# Reading a nanobody interface on TsaE

A phenylalanine near the C-terminal end of the target meets several nanobody side chains at once, at a site built mostly from helices and a short strand. The target is the bacterial tRNA threonylcarbamoyladenosine biosynthesis protein TsaE. All structures and binding effects described here come from computer prediction, not from experiment.

Target sequence: MTYETCIEIPFLSRCHQSTEGIGILVGSCLLETLAQGNRGSLVVGLIGPLGAGKTVLTCALSVALGVDRASIASPTFVLERNYLGKEPVRHFDLYRIEDPRQLVEMGFEEELDKRGVTVIEWAERSGRFLEMYERIEVHFEVLGEEVRRIVLRDFYQPSIIARCFGVETGVSSH

Starting nanobody: DVQLQESGGGLVQAGGSLRLSCAASGSIFSIYEMGWWRQAPGKEREFVARIIIDQLTKLADSVKGRFTISIDSAENTLALQMNRLKPEDTAVYYCFAKGYGDYWGQGTQVTVSS

In silico complex, binder last:
């Protein structure tokens, strides 16, 4: 089964701090979702060009999940880093992945099933792999030196982000 | 560490208007949501309005069409414009903000007389 229907929420980020704010927002929604107990594994894919703010957003998201900021480092050269916040956080960077079959060989499916939050920079490098999973995608477009368009696409059913914001037609009290 | 200070409350006759303000200071640059909650005597605190990343607004059904929420980015000030006030709008209004934590102001009293 593939997950292709989503709720989209666009943001215009005019500075580094606005991108950080979006990261905190997403992280807070994930933490609340894990605390409710019906989902144990959440996936976030970050999609966009080099320098778009993916690492800024990942850091903010991880800190919102309770990870010590000092422990966060880019996994671009090592593929994966693991952090412990209030829940486990697995931070992948697929920049150097050229063949999605490498993900199967490294056991990526098992990582996505583990409790906690998996955050994937350069998620477009997974090919169609992530389409088989409920996930949040964060799409970055560079519009200017500090200006980004950042679109959240939530493929969870029911939507995690829409529930957090109260934008679904279903009942959301806050 | 974020501090929120409300102002603009007071006594107004039904049908009148008030504008509440909330000044934010401290570590404000990572705040993604600001808004207003209110608490009437003997009732639980209830949601009024919020704004996310200066862009996405939500208002409680009971205040839609009467209240407007906005942020003045130059002054780091959240505002709630309250028009056509009713006695049932009488409450203490609390500014709130969300970032790495949840932050609340001390509240400002709004009293609407009939």
């Amino acid at each position: 089964m593939t997950y292709e229907t989503c709720i989209e929420i666009p943001f215009l980020s005019r500075c580094h701090q606005s991108t950080e704010g979006i990261g905190i927002l997403v992280g807070s929604c994930l933490l609340e979702t894990l605390a409710q107990g019906n989902r144990g594994s959440l996936v976030v894919g970050l999609i966009g060009p080099l320098g778009a703010g993916k690492t800024v957003l990942t850091c903010a998201l991880s800190v919102a999940l309770g990870v010590d900021r000092a422990s966060i480092a880019s996994p671009t050269f090592v593929l994966e880093r693991n952090y412990l916040g209030k829940e486990p956080v697995r931070h992948f960077d697929l920049y150097r992945i050229e063949d999605p079959r490498q993900l199967v060989e490294m056991g990526f499916e098992e990582e996505l099933d583990k409790r906690g939050v998996t955050v994937i920079e350069w998620a477009e490098r997974s090919g169609r792999f992530l389409e088989m999973y409920e996930r949040i995608e964060v799409h970055f477009e560079v519009l200017g030196e500090e200006v980004r368009r950042i679109v959240l696409r939530d493929f969870y059913q029911p939507s995690i982000i829409a529930r957090c914001f109260g934008v679904e037609t279903g009942v959301s009290s806050h | 560490d974020v501090q929120l200070q409300e102002s603009g409350g007071g006594l107004v006759q039904a049908g009148g208007s008030l504008r509440l303000s909330c000044a934010a200071s401290g570590s404000i640059f990572s705040i993604y949501e600001m808004g207003w909650w209110r608490q009437a005597p003997g009732k639980e605190r209830e949601f009024v309005a919020r704004i996310i990343i200066d862009q996405l607004t939500k208002l409680a059904d009971s205040v839609k069409g009467r209240f407007t929420i906005s942020i003045d980015s130059a002054e780091n000030t959240l505002a709630l414009q309250m028009n056509r006030l009713k006695p049932e709008d009488t409450a203490v209004y609390y500014c709130f903000a969300k970032g790495y934590g949840d932050y609340w102001g001390q509240g400002t009293q709004v009293t609407v007389s009939s």

Numbering runs sequentially along each chain rather than following an antibody scheme. That phenylalanine is target F165, and the binder initially touches it through CDR2 residues R50, I52 and L56. Binder I53 and Q55 lie against target F11, while F29 and Y32 in CDR1 and Y100 in CDR3 meet the helical surface. Each step modifies the best design so far and is compared with it.

## Step 1

What does L56→I in CDR2 do?

Result: The substitution is predicted to be tolerated, with about the same affinity, and is not kept. Leucine packs against target I9, F11 and F165, whereas isoleucine reaches only F11. Both are hydrophobic and equal in size, though the contacts do not explain why the narrower reach costs so little.

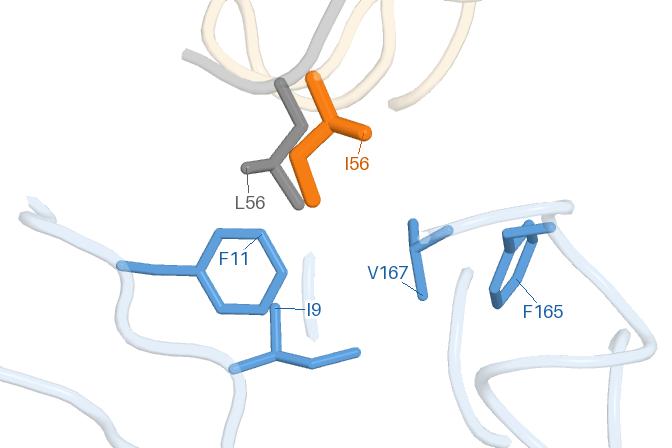
L56→I beside target I9, F11, F165 and V167, with the old side chain gray, the new one orange and target residues blue. Throughout, dashed lines are the polar contacts of just the one model drawn; the description keeps to bonds found in a majority of the models.

## Step 2

How do I52→L and I53→M in CDR2 fare alongside D102→E in CDR3?

Result: Predicted affinity is higher, and all three carry forward. Binder L52 still rests on target F165. The longer, flexible M53 keeps target F11, G21 and I22 and adds S18, perhaps filling the space better. Neither acidic residue at 102 touches the target consistently, and binder L56 loses F165. No single substitution can be credited.

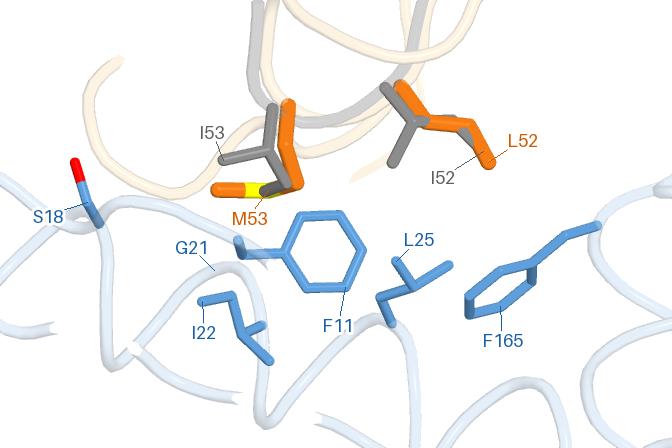
I52→L and I53→M with target F11, S18, G21, I22, L25 and F165.

## Step 3

What does L56→I do in this background?

Result: It brings a predicted gain and is kept. Leucine here touches only target F11, while isoleucine packs on both F11 and F165. Given step 1, the value of its branching seems to depend on the neighboring binder residues.

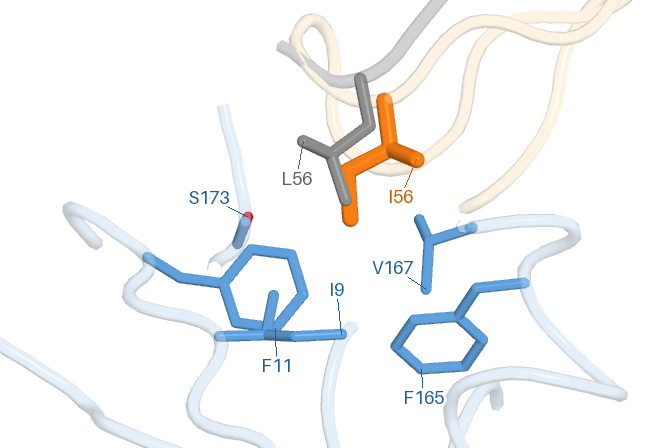
L56→I with target I9, F11, F165 and V167.

## Step 4

What follows from Y32→D in CDR1?

Result: This is predicted to be severely damaging. The tyrosine lies across target G21, I24 and L25, and the variant cannot be placed reliably. A short, charged aspartate is probably a poor cover for this nonpolar helix face.

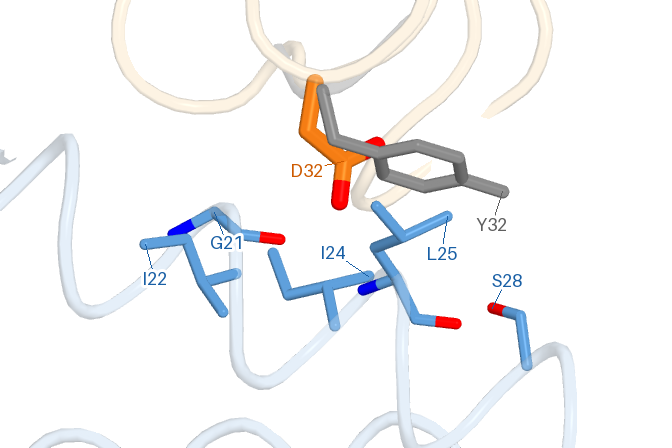
Y32→D, laid onto the earlier design's pose, with target G21, I24, L25 and S28.

## Step 5

How does L52→Q in CDR2 affect binding?

Result: The predicted loss is large. In the best design so far, leucine packs against target L25 as well as F165. With glutamine, no trustworthy binding arrangement emerges, plausibly because its amide finds no partner between these hydrophobic side chains.

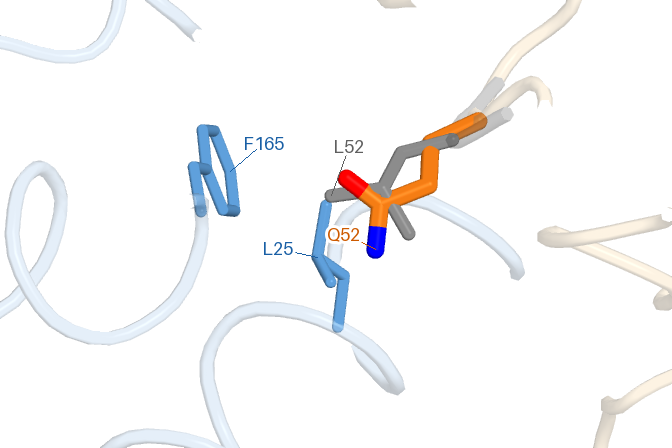
L52→Q with target L25 and F165.

## Step 6

What is the effect of Q55→F in CDR2?

Result: Predicted affinity is far lower. Glutamine packs on target F11 and hydrogen-bonds to the backbone of P10. The variant's position is uncertain, but a bulky ring with no polar group likely suits this exposed backbone poorly.

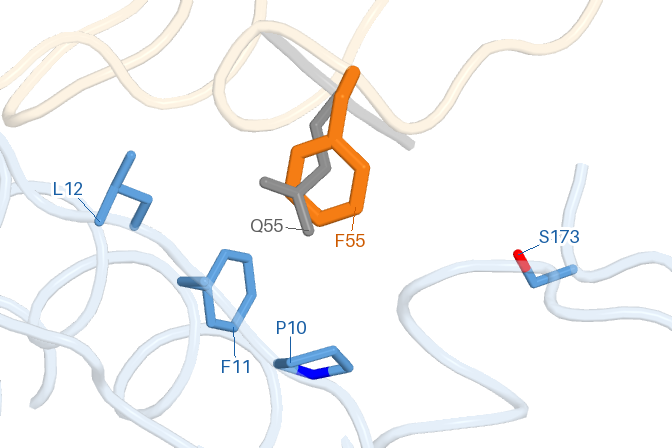
Q55→F with target P10, F11 and L12.

## Step 7

What happens with F29→H, Q55→I and Y100→K, one in each CDR?

Result: The combination is predicted to diminish binding sharply, and the modelled complex is unreliable. Binder F29 originally rests on target Q17, and Q55 bonds to the P10 backbone. Binder Y100 hydrogen-bonds to target E20 and R69 while packing on E20, I24 and V63. Isoleucine lacks an amide, and lysine brings positive charge near R69, but their effects cannot be separated from that of histidine.

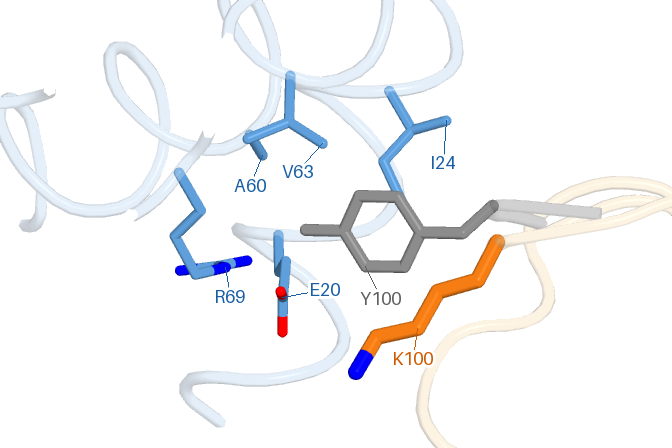
Y100→K, laid onto the earlier design's pose, with target E20, I24, V63 and R69.

## Step 8

How do R50→K and I56→S in CDR2 combine with Y100→F?

Result: Together they give a large predicted loss, with no dependable placement on the target. Lysine may not reproduce arginine's hydrogen bond to the target F165 backbone. Serine offers little surface to F11 and F165, and phenylalanine lacks a hydroxyl for E20 and R69. Any of these could contribute.

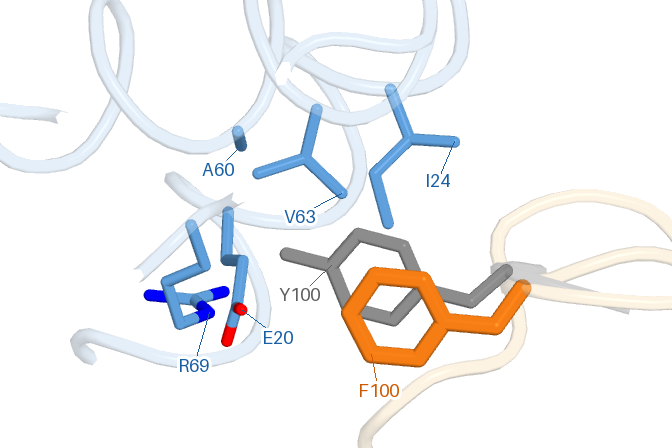
Y100→F, laid onto the earlier design's pose, with target E20, I24, V63 and R69.

## Step 9

What does L52→G do?

Result: Glycine is predicted to be highly damaging, and the binder's orientation becomes uncertain. Removing the side chain presumably leaves a gap beside target L25 and F165 and may loosen CDR2.

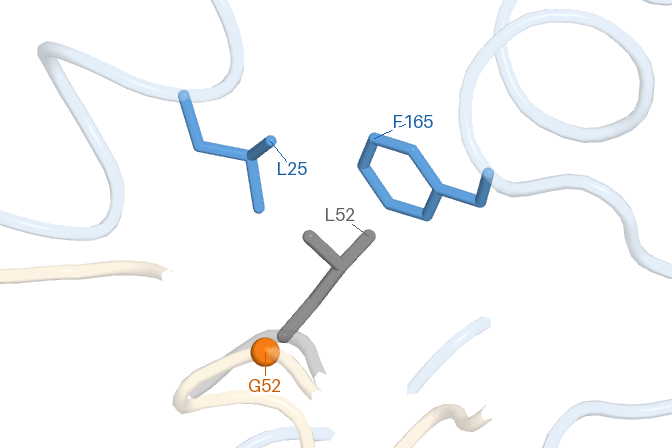
L52→G, laid onto the earlier design's pose, with target L25 and F165.

## Step 10

How does L52→V fare?

Result: Predicted affinity is lower, though the drop is milder than with glutamine or glycine. Valine only grazes target L25 and F165. Binder Q55 shifts its backbone bond from target P10 to L12, and binder S30 loses a hydrogen bond to target E20. Position 52 appears to need reach as well as hydrophobicity.

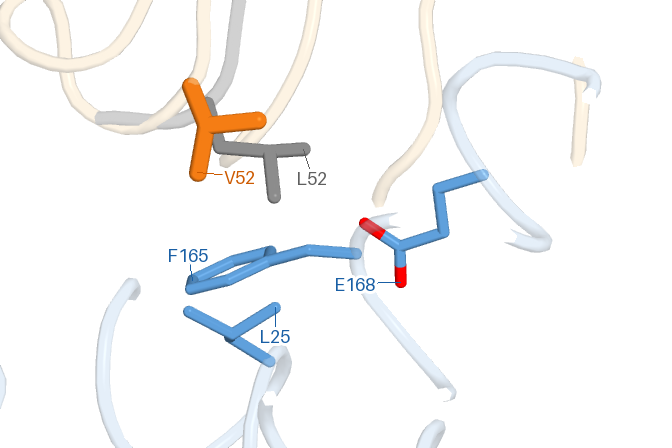
L52→V with target L25 and F165.

## Step 11

What comes of I56→R?

Result: Arginine is predicted to diminish binding greatly. Isoleucine's packing on target F11 and F165 gives way to a complex too uncertain to interpret. A long, charged side chain probably fits badly where compact hydrophobic ones are accommodated.

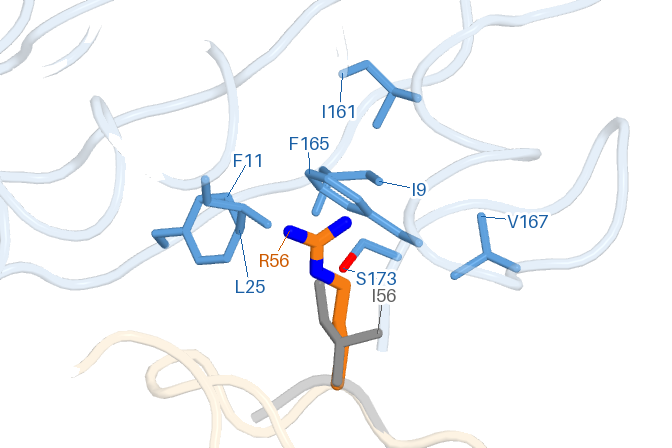
I56→R, laid onto the earlier design's pose, with target I9, F11, F165 and V167.

## Step 12

What is the effect of G99→P in CDR3?

Result: A large predicted loss follows. Both residues merely brush target I24, but binder Y100 and S30 lose their hydrogen bonds to target E20, even as binder M53 gains L25. Proline's rigid backbone may disturb how the loop presents Y100.

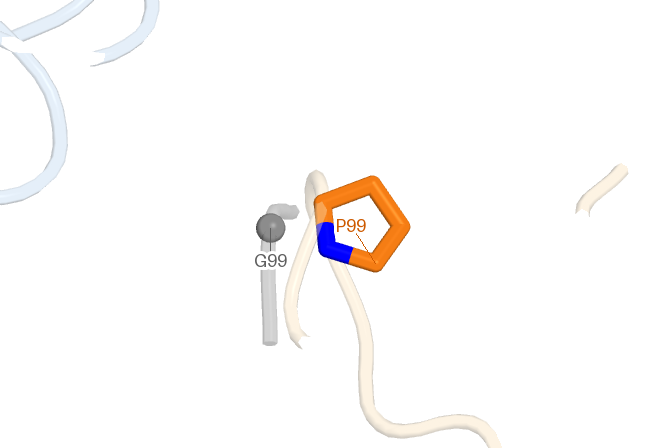
G99→P, with no target residue close enough to be drawn.

## Step 13

What happens when Y32→L, L52→D and G99→R are made together?

Result: Predicted affinity falls steeply, and no reliable complex forms in the prediction. Leucine removes the ring covering target G21, I24 and L25. Aspartate brings charge toward L25 and F165, and arginine adds bulk near I24. The aspartate fits the pattern of steps 5, 9 and 10, but its share is unknown.

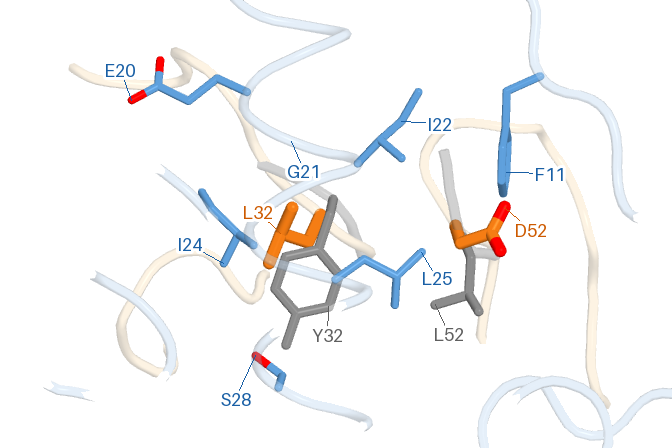
Y32→L and L52→D, laid onto the earlier design's pose, with target G21, I24, L25 and S28.

## Step 14

How do F29→I, Y32→F and G99→R fare as a set?

Result: They are predicted to be strongly damaging. Binder I29 trades packing on target Q17 for a faint touch on S18. Binder F32 keeps target G21 and I24 but loses L25, and R99 just grazes Q17. Elsewhere, binder M53 gains L25, S30 loses its E20 bond, and Q55 switches from P10 to L12. Thinner CDR1 packing may matter, as may replacing glycine 99.

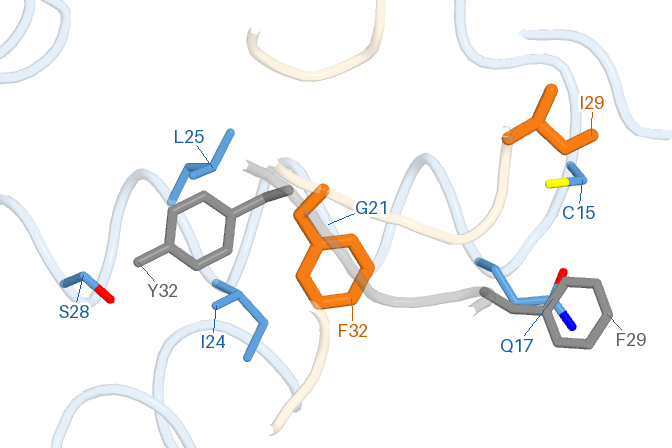
F29→I and Y32→F with target Q17, G21, I24 and L25.

## Step 15

What does F29→G in CDR1 do?

Result: Glycine is predicted to boost binding greatly and is kept. It only skims target Q17 and S18, and binder S30 and M53 lose their contacts with E20 and S18, respectively. However, binder I56 gains target I9, and Y100 gains A60. Removing the ring or freeing the backbone may let the nanobody settle better, although the contacts alone do not explain so large a gain.

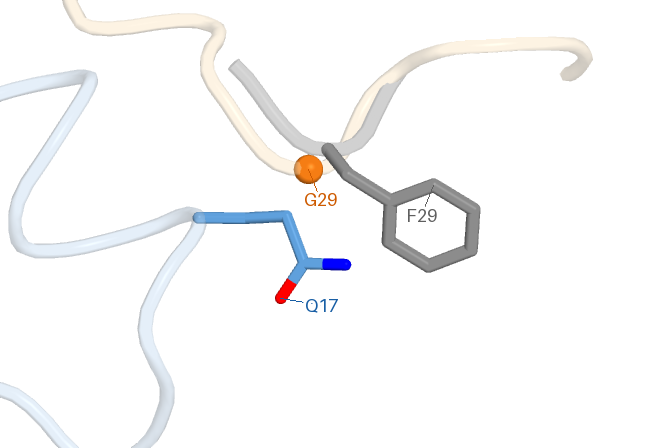
F29→G beside target Q17.

## What the predictions favor

The best design overall carries F29→G, I52→L, I53→M, L56→I and D102→E. Its interface is predicted with confidence, and its predicted affinity is far higher than that of the starting nanobody.

Final nanobody: DVQLQESGGGLVQAGGSLRLSCAASGSIGSIYEMGWWRQAPGKEREFVARILMDQITKLADSVKGRFTISIDSAENTLALQMNRLKPEDTAVYYCFAKGYGEYWGQGTQVTVSS

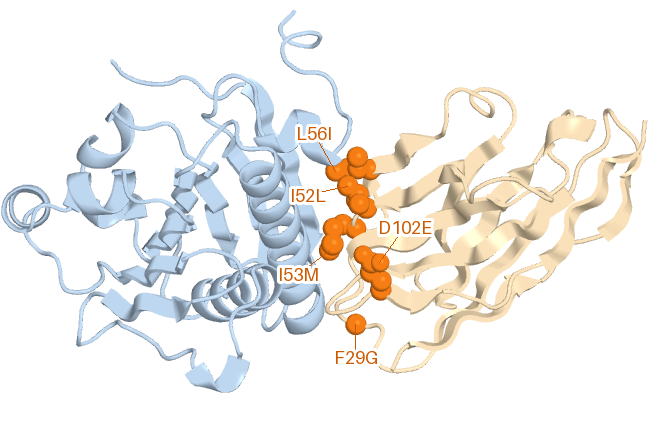
The final complex, with the target pale blue, the binder pale orange and side chains that differ from the start as orange spheres.

The predictions favor a hydrophobic CDR2 surface: leucine at 52 against target L25 and F165, methionine at 53 against F11, G21 and I22, and isoleucine at 56 against I9, F11 and F165. Beside these, binder R50 and Q55 hydrogen-bond to the target backbone at F165 and P10.

Tyrosines cover the helices. Binder Y32 packs on target G21, I24 and L25 and bonds to S28, while Y100 bonds to E20 and packs on E20, I24, A60 and V63. Glycine is favored at binder 29 and 99. The preferences at 50, 53 and 100 are less certain, since these positions change only in combinations, and E102 has no demonstrated role.

The predictions argue against charge at 32 or 56, smaller or polar residues at 52, an aromatic ring at 55 and proline at 99.